Interviewer: The target is type-4 uracil-DNA glycosylase: MNAETHNMLNHKNTTKNQQAKLESLYKDYEQCSRCPLAQQGRKHIVFGQGNPQASLMFIGEAPGRDEDIHGIPFIGRAGQLLTKIIQAMNLTREQVYISNVVKCRPPNNRTPLPDERETCKKMLFAEIDIIQPKVICLLGATATQALLGNDMKISPTRGAFFTFRTILTMPTYHPAYLLRNPQAKKIVWEDMKKIMNVLGLSLPVKSGN

The starting antibody Fv, numbered sequentially along each chain, is: VH: EVKLHQSGAELVNPGASVKISCKAPGYNLFNLPFEWVKQRPGHGLEWIGEIKPLSGKTNYNEKFKDKATFTADTSSNTAYMQLSSLTSDDSAVYYCAKKSLFYWGQGTTVTVSS VL: DIELTQSPSSMYASLGERVTITCKASQDIEDSLNWFQQKPGKSPKTLIYHSDLLLDGVPSRFSGSGSGQDYSLIISSLEFEDMGIYYCLQILEFPLTFGGGTKLELK

This is the structural model for those sequences.
Amino acid sequence: MNAETHNMLNHKNTTKNQQAKLESLYKDYEQCSRCPLAQQGRKHIVFGQGNPQASLMFIGEAPGRDEDIHGIPFIGRAGQLLTKIIQAMNLTREQVYISNVVKCRPPNNRTPLPDERETCKKMLFAEIDIIQPKVICLLGATATQALLGNDMKISPTRGAFFTFRTILTMPTYHPAYLLRNPQAKKIVWEDMKKIMNVLGLSLPVKSGN
Amino acid sequence: EVKLHQSGAELVNPGASVKISCKAPGYNLFNLPFEWVKQRPGHGLEWIGEIKPLSGKTNYNEKFKDKATFTADTSSNTAYMQLSSLTSDDSAVYYCAKKSLFYWGQGTTVTVSS
Amino acid sequence: DIELTQSPSSMYASLGERVTITCKASQDIEDSLNWFQQKPGKSPKTLIYHSDLLLDGVPSRFSGSGSGQDYSLIISSLEFEDMGIYYCLQILEFPLTFGGGTKLELK
Repeated sequence: MNAETHNMLNHKNTTKNQQAKLESLYKDYEQCSRCPLAQQGRKHIVFGQGNPQASLMFIGEAPGRDEDIHGIPFIGRAGQLLTKIIQAMNLTREQVYISNVVKCRPPNNRTPLPDERETCKKMLFAEIDIIQPKVICLLGATATQALLGNDMKISPTRGAFFTFRTILTMPTYHPAYLLRNPQAKKIVWEDMKKIMNVLGLSLPVKSGN
Repeated sequence: EVKLHQSGAELVNPGASVKISCKAPGYNLFNLPFEWVKQRPGHGLEWIGEIKPLSGKTNYNEKFKDKATFTADTSSNTAYMQLSSLTSDDSAVYYCAKKSLFYWGQGTTVTVSS
Repeated sequence: DIELTQSPSSMYASLGERVTITCKASQDIEDSLNWFQQKPGKSPKTLIYHSDLLLDGVPSRFSGSGSGQDYSLIISSLEFEDMGIYYCLQILEFPLTFGGGTKLELK
């Protein structure tokens, strides 16, 4: 067996192990009632999605209406913008991992309450421990505070690398903010280029055909 | 893209049962429900129900609760639908789907002989 | 159950024509409406979700609109490959329910 074939088999086996751990984690939470959101009108618990071995993990705040209806993180208008950002990085949603601090939609899309965040982030931390990404991208203030501390502010911290459990971690603006503030898209793109550099990704280059 | 693969066509006798399989590739869809849909010419499309593969929890359309039984095997990323007590009304194409019916299988034709 | 009524049930259209297909729900479905296309002998292909959001890879000539009980699928300039049957689907409540379909044929 040559080195390339051996590497492919090892990668395949490692992916199955981490998928099995995520399956076990999510099975424990599939009917979660650990916080009050279970009783406040959610249609789905919206688990993380993506590659169990992703090098890049995006973490947002909470499901909105579309996410709650579909059971899929980041699928509404803000989610479509996140998808376009990922594509501009020469990645697909299937190559990254996407999750939220809180997996149940708060009523009327309100910001999750502190006890809701603290209760649900235990699942998020287990996701991170299983996936072990090289870089975490925190989308917005709630995600930033959940991983980096309750006193962290998004504007002065976005675009800088921090460390969460030895993992490089960068706050940036949430895509929902970009929908109302399109001038900030350039700023977020500069943040993504820093992440791409750490991951060894090149900017898109088109040759003539 | 994601392709769901269903088991092949079935020709069965009235009163028998049939079991249709649906295999989902890809690791990023393992926690999403499998949806099942019936299609007959002239009768449109009918949602049969869903199964959440991790817990085995099901939601059946009341119309099909005594006709269809769902199971899933997470180790193979495969869902199954068993149709029982078959009649001519059960002759149809049956689809599986995932991700809120964003991804569909190729369909399985079931023909109940007269 | 939420009933979806599509109009028309069938239609003929010419290449380049603007096509509009409607779907009326029996109650407010809060934009929880998908549109999909099915070509003869093929499985369905989802085009639009949440009334107006296009899936990746769907041509921009497709659009969706509407709210409450009244929704539309629009093809701005019909192409040959757009022939087939179009269905709406509500995903607000179980059981999920489909419209009756609209068959689109070349004139």

Designer: Every structure and effect discussed here is computed, not measured.

Interviewer: How does heavy Leu29→Tyr, in CDR-H1, affect binding strength?

Designer: Predicted binding strength increases. Leucine has no stable contact with the target, whereas tyrosine rests against target Gln49 and hydrogen-bonds to Glu94, probably thanks to its longer reach and polar tip. Heavy Tyr27 also picks up target Gly50. This candidate becomes the reference, on which further mutations are made and judged.

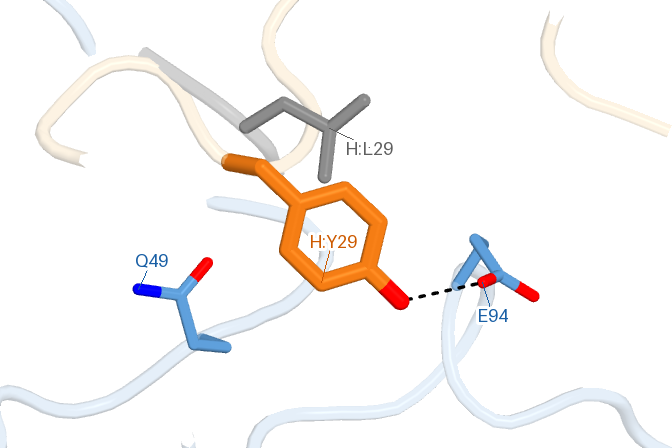
Heavy Leu29→Tyr, with the old side chain gray, the new one orange, and target Gln49 and Glu94 blue. Here and below, any dashes link polar atoms that lie close in one sampled model; the text follows the consensus of the predictions, so the two can differ.

Interviewer: Would light Ile91→Lys, in CDR-L3, bind more weakly than the reference, or more strongly?

Designer: Probably neither; the predictions are roughly equal. Isoleucine touches target Ile69 and His70, while lysine keeps only His70. Elsewhere, heavy Tyr27 gains contact with target Thr15. The reference keeps isoleucine.

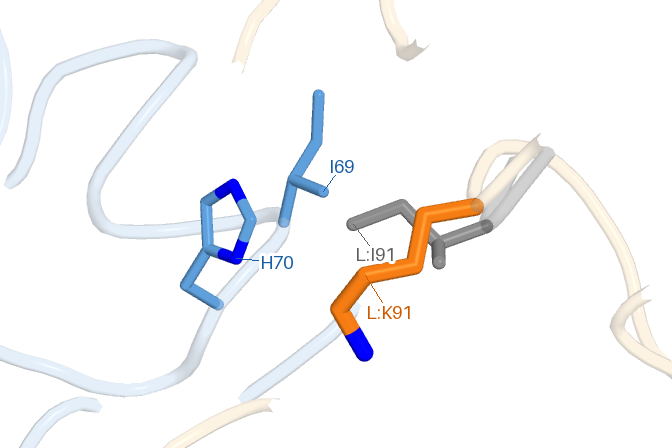
Light Ile91→Lys beside target Ile69 and His70.

Interviewer: Does binding survive light Leu33→Val, in CDR-L1?

Designer: Yes, it is predicted to stay intact. Neither side chain steadily engages the target, so shortening it appears to cost the interface nothing. Leucine stays.

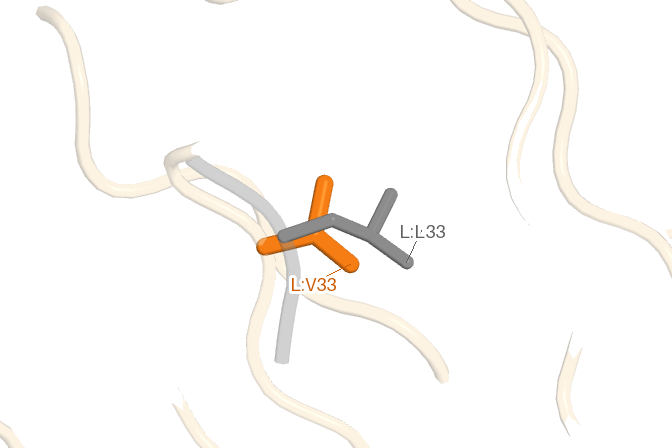
Light Leu33→Val, with no target residue close enough to show.

Interviewer: Should light Glu30→Trp, in the same loop, go into affinity maturation?

Designer: No; it is predicted to undermine binding severely. In the reference, the glutamate makes a backbone hydrogen bond to target Arg65. With tryptophan, the binder cannot be placed reliably, so there are no new contacts to explain the loss. The mutation is dropped.

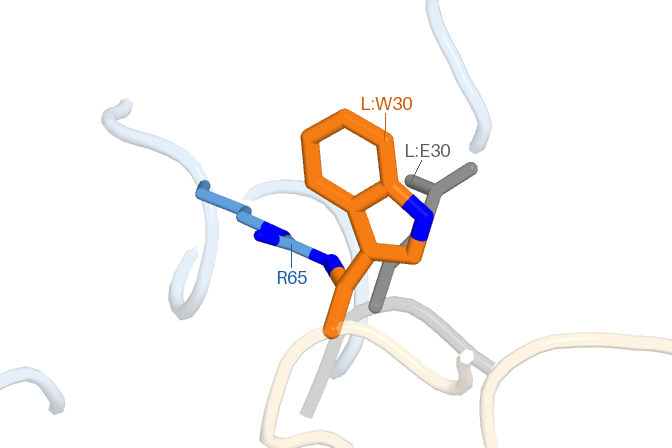
Light Glu30→Trp near target Arg65.

Interviewer: What would you expect from heavy Asn31→Ser, in CDR-H1?

Designer: Expect roughly unchanged binding. Both residues hydrogen-bond to target Gln49, suggesting that a smaller polar side chain can do the same job. The reference stands.

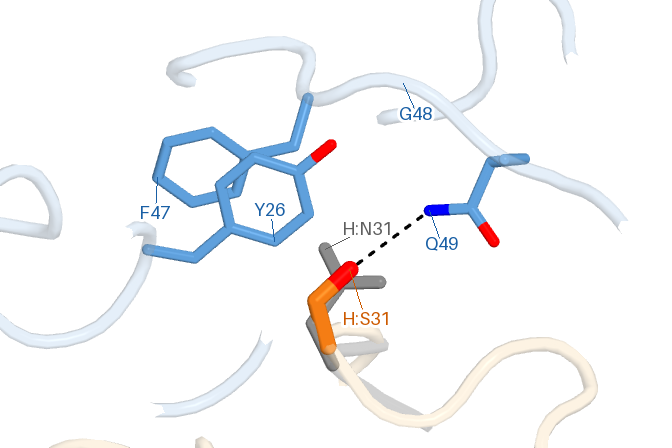
Heavy Asn31→Ser with target Tyr26, Phe47, Gly48 and Gln49.

Interviewer: Is light Asp52→Thr, in CDR-L2, a gain-of-affinity mutation?

Designer: No, computed affinity is about the same. Aspartate forms a salt bridge with target Arg77, which neutral threonine only grazes. Meanwhile light Glu30 gains a salt bridge to target Lys43, and heavy Phe30 meets target Gln19. These may compensate, or the original bridge may matter little. Aspartate stays.

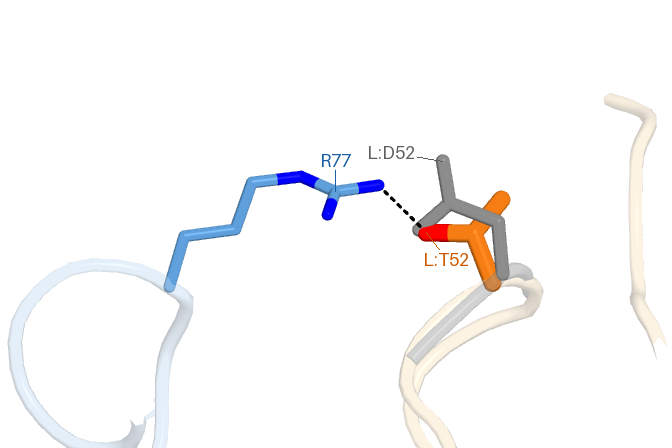
Light Asp52→Thr next to target Arg77.

Interviewer: What is the impact of heavy Tyr29→Ile?

Designer: Predicted binding strength falls sharply. The mutation removes the tyrosine that engages target Gln49 and Glu94, and no dependable bound arrangement emerges. Since leucine and isoleucine both fare worse, I infer that hydrophobicity alone is no substitute for a ring bearing a hydroxyl. Tyrosine is retained.

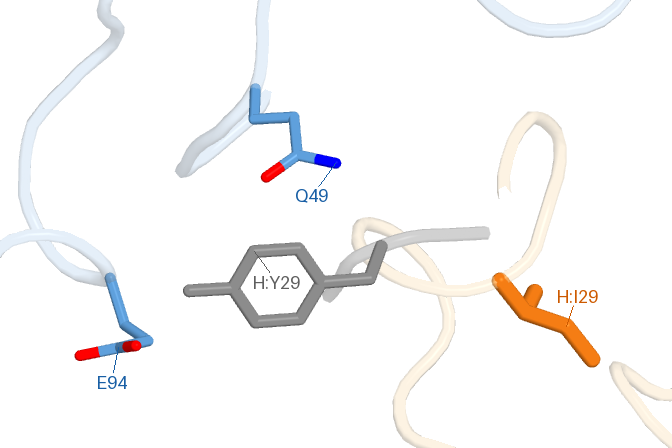
Heavy Tyr29→Ile with target Gln49 and Glu94.

Interviewer: Would the light Glu30→Tyr candidate be weaker or stronger than the reference?

Designer: Much weaker, by prediction. Its placement is too uncertain to say what becomes of the backbone bond to target Arg65. Tyrosine and tryptophan both remove a negative charge near that arginine and add aromatic bulk, and either change could be responsible. Glutamate remains.

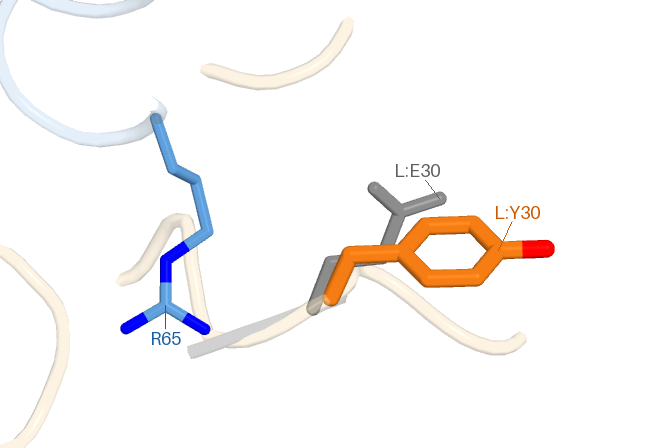
Light Glu30→Tyr beside target Arg65.

Interviewer: Does binding come through light His50→Asn, in CDR-L2, intact?

Designer: Yes, and it is predicted to improve. Histidine lies against target Arg65 and Asp66, hydrogen-bonding to the latter. Asparagine gives up that packing but keeps the bond, and both touches and hydrogen-bonds to target His70. Its compact amide seems better suited to linking these polar neighbours. Light Glu30 also gains a salt bridge with target Lys43. This candidate is the new reference.

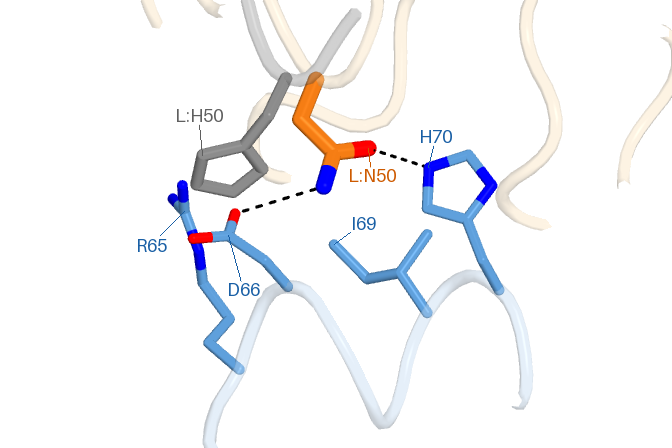
Light His50→Asn among target Arg65, Asp66, Ile69 and His70.

Interviewer: Does heavy Tyr103→Phe, in CDR-H3, belong in affinity maturation?

Designer: It is optional; modelled binding seems unaffected. Tyrosine only brushes target Glu94, and phenylalanine makes no lasting contact, so this hydroxyl looks dispensable. Heavy Ser55 gains a backbone hydrogen bond to target Glu30, while packing is lost between heavy Asn31 and target Tyr26, and between light Asn50 and target His70. The mutation is not carried forward.

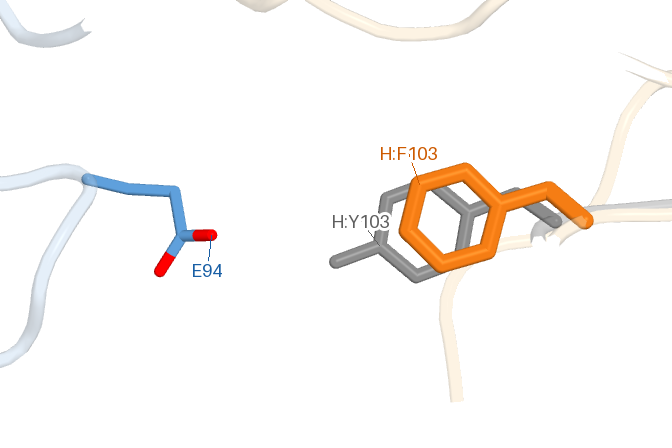
Heavy Tyr103→Phe near target Glu94.

Interviewer: What should we expect with heavy Leu54→Ile, in CDR-H2?

Designer: Expect much the same binding. Both isomers sit against target Glu23, with isoleucine trading target Tyr26 for Lys27. Heavy Leu32 also gains contact with target Gln49. This surface apparently accepts either branching pattern, and leucine stays.

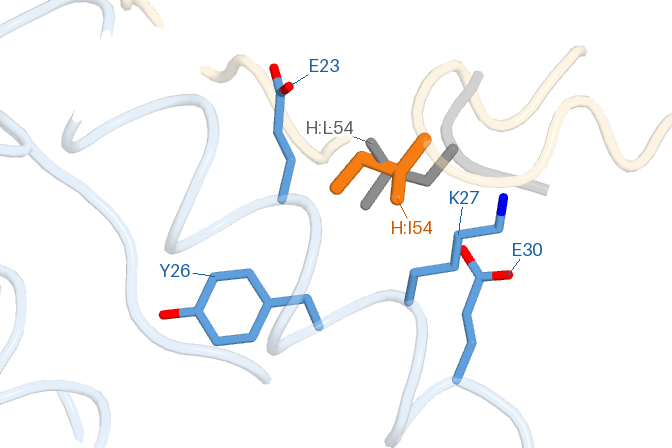
Heavy Leu54→Ile with target Glu23, Tyr26, Lys27 and Glu30.

Interviewer: Does heavy Phe30→Met, in CDR-H1, raise affinity?

Designer: No, predicted affinity is essentially unchanged. Phenylalanine covers Leu22, Glu23 and Tyr26 on a target helix; methionine covers target Gln19, Leu22 and Glu23. A flexible hydrophobic chain seems able to stand in for the ring. The reference keeps phenylalanine.

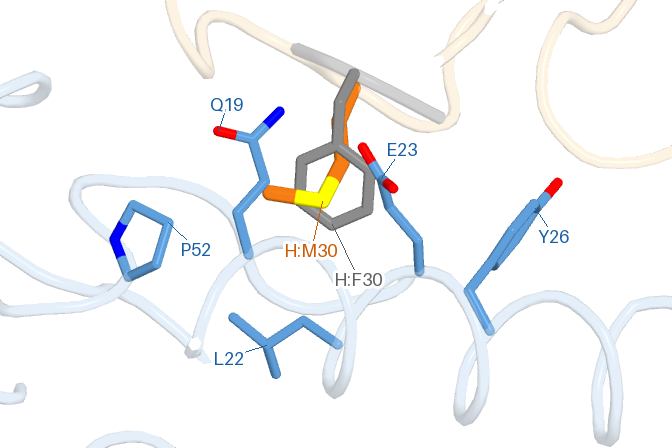
Heavy Phe30→Met with target Gln19, Leu22, Glu23, Tyr26 and Pro52.

Interviewer: What does light Ile91→Tyr do to binding strength?

Designer: Computed binding strength decreases. Tyrosine keeps the contacts with target Ile69 and His70 and even adds a hydrogen bond to His70, but light Asn50 loses its packing against that histidine. The same loss is tolerated with heavy Tyr103→Phe, so the contacts don't fully explain the drop. A rigid ring may crowd a spot where flexible lysine fits. Isoleucine stays.

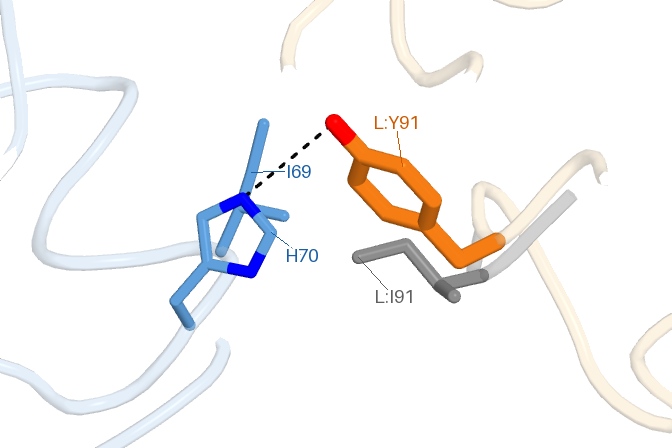
Light Ile91→Tyr next to target Ile69 and His70.

Interviewer: Would heavy Tyr27→Val, in CDR-H1, weaken or strengthen binding?

Designer: Probably neither; it is predicted to roughly match the reference. Tyrosine lies along target Gly50, Asn51 and Pro52, while the smaller valine touches target Gln19 and Pro52. Heavy Asn28 gains contact with target Glu94, perhaps offsetting the lost ring. The reference is unchanged.

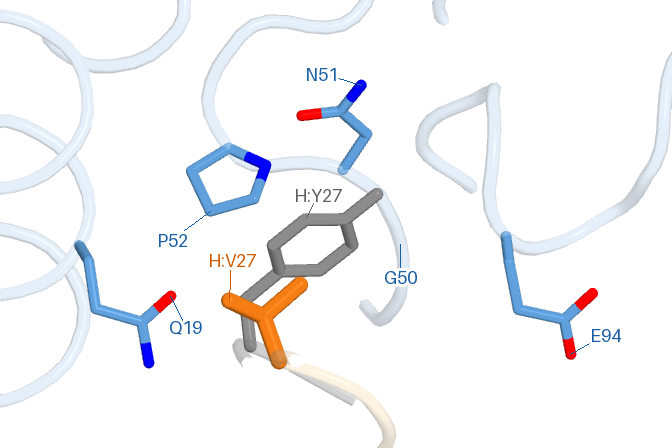
Heavy Tyr27→Val with target Gln19, Gly50, Asn51, Pro52 and Glu94.

Interviewer: Which design is best overall?

Designer: The one combining heavy Leu29→Tyr and light His50→Asn, which has a confidently modelled interface and is predicted to bind far better than the start: VH: EVKLHQSGAELVNPGASVKISCKAPGYNYFNLPFEWVKQRPGHGLEWIGEIKPLSGKTNYNEKFKDKATFTADTSSNTAYMQLSSLTSDDSAVYYCAKKSLFYWGQGTTVTVSS VL: DIELTQSPSSMYASLGERVTITCKASQDIEDSLNWFQQKPGKSPKTLIYNSDLLLDGVPSRFSGSGSGQDYSLIISSLEFEDMGIYYCLQILEFPLTFGGGTKLELK

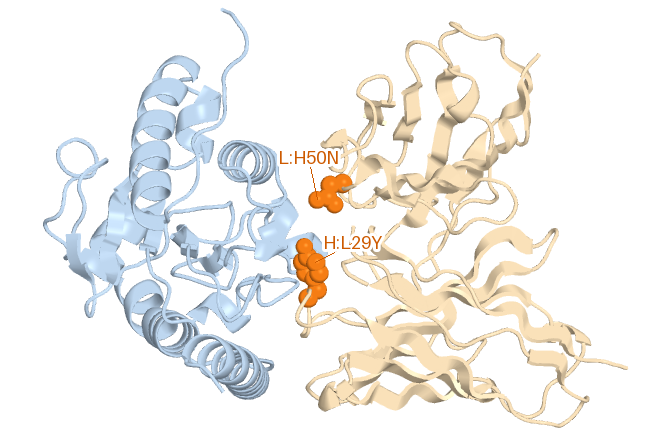
The final complex, with the target pale blue, the binder pale orange, and heavy Tyr29 and light Asn50 as orange spheres.

Interviewer: What does this target want from a binder?

Designer: The predictions favor tyrosine at heavy 29, reaching target Gln49 and Glu94, and a small amide at light 50, linking target Asp66 and His70. They also favor keeping glutamate at light 30, near target Lys43 and Arg65, and a nonaromatic chain such as isoleucine at light 91.

Target His70 looks like a hub, also contacted by heavy Ser100, heavy Phe102 and light Tyr49, though no mutation probes those three. There is latitude in hydrophobic shape at heavy 27, 30 and 54, and either asparagine or serine serves at heavy 31.

The predictions argue against leucine or isoleucine at heavy 29, tryptophan or tyrosine at light 30, and tyrosine at light 91, even though it brings an extra hydrogen bond there.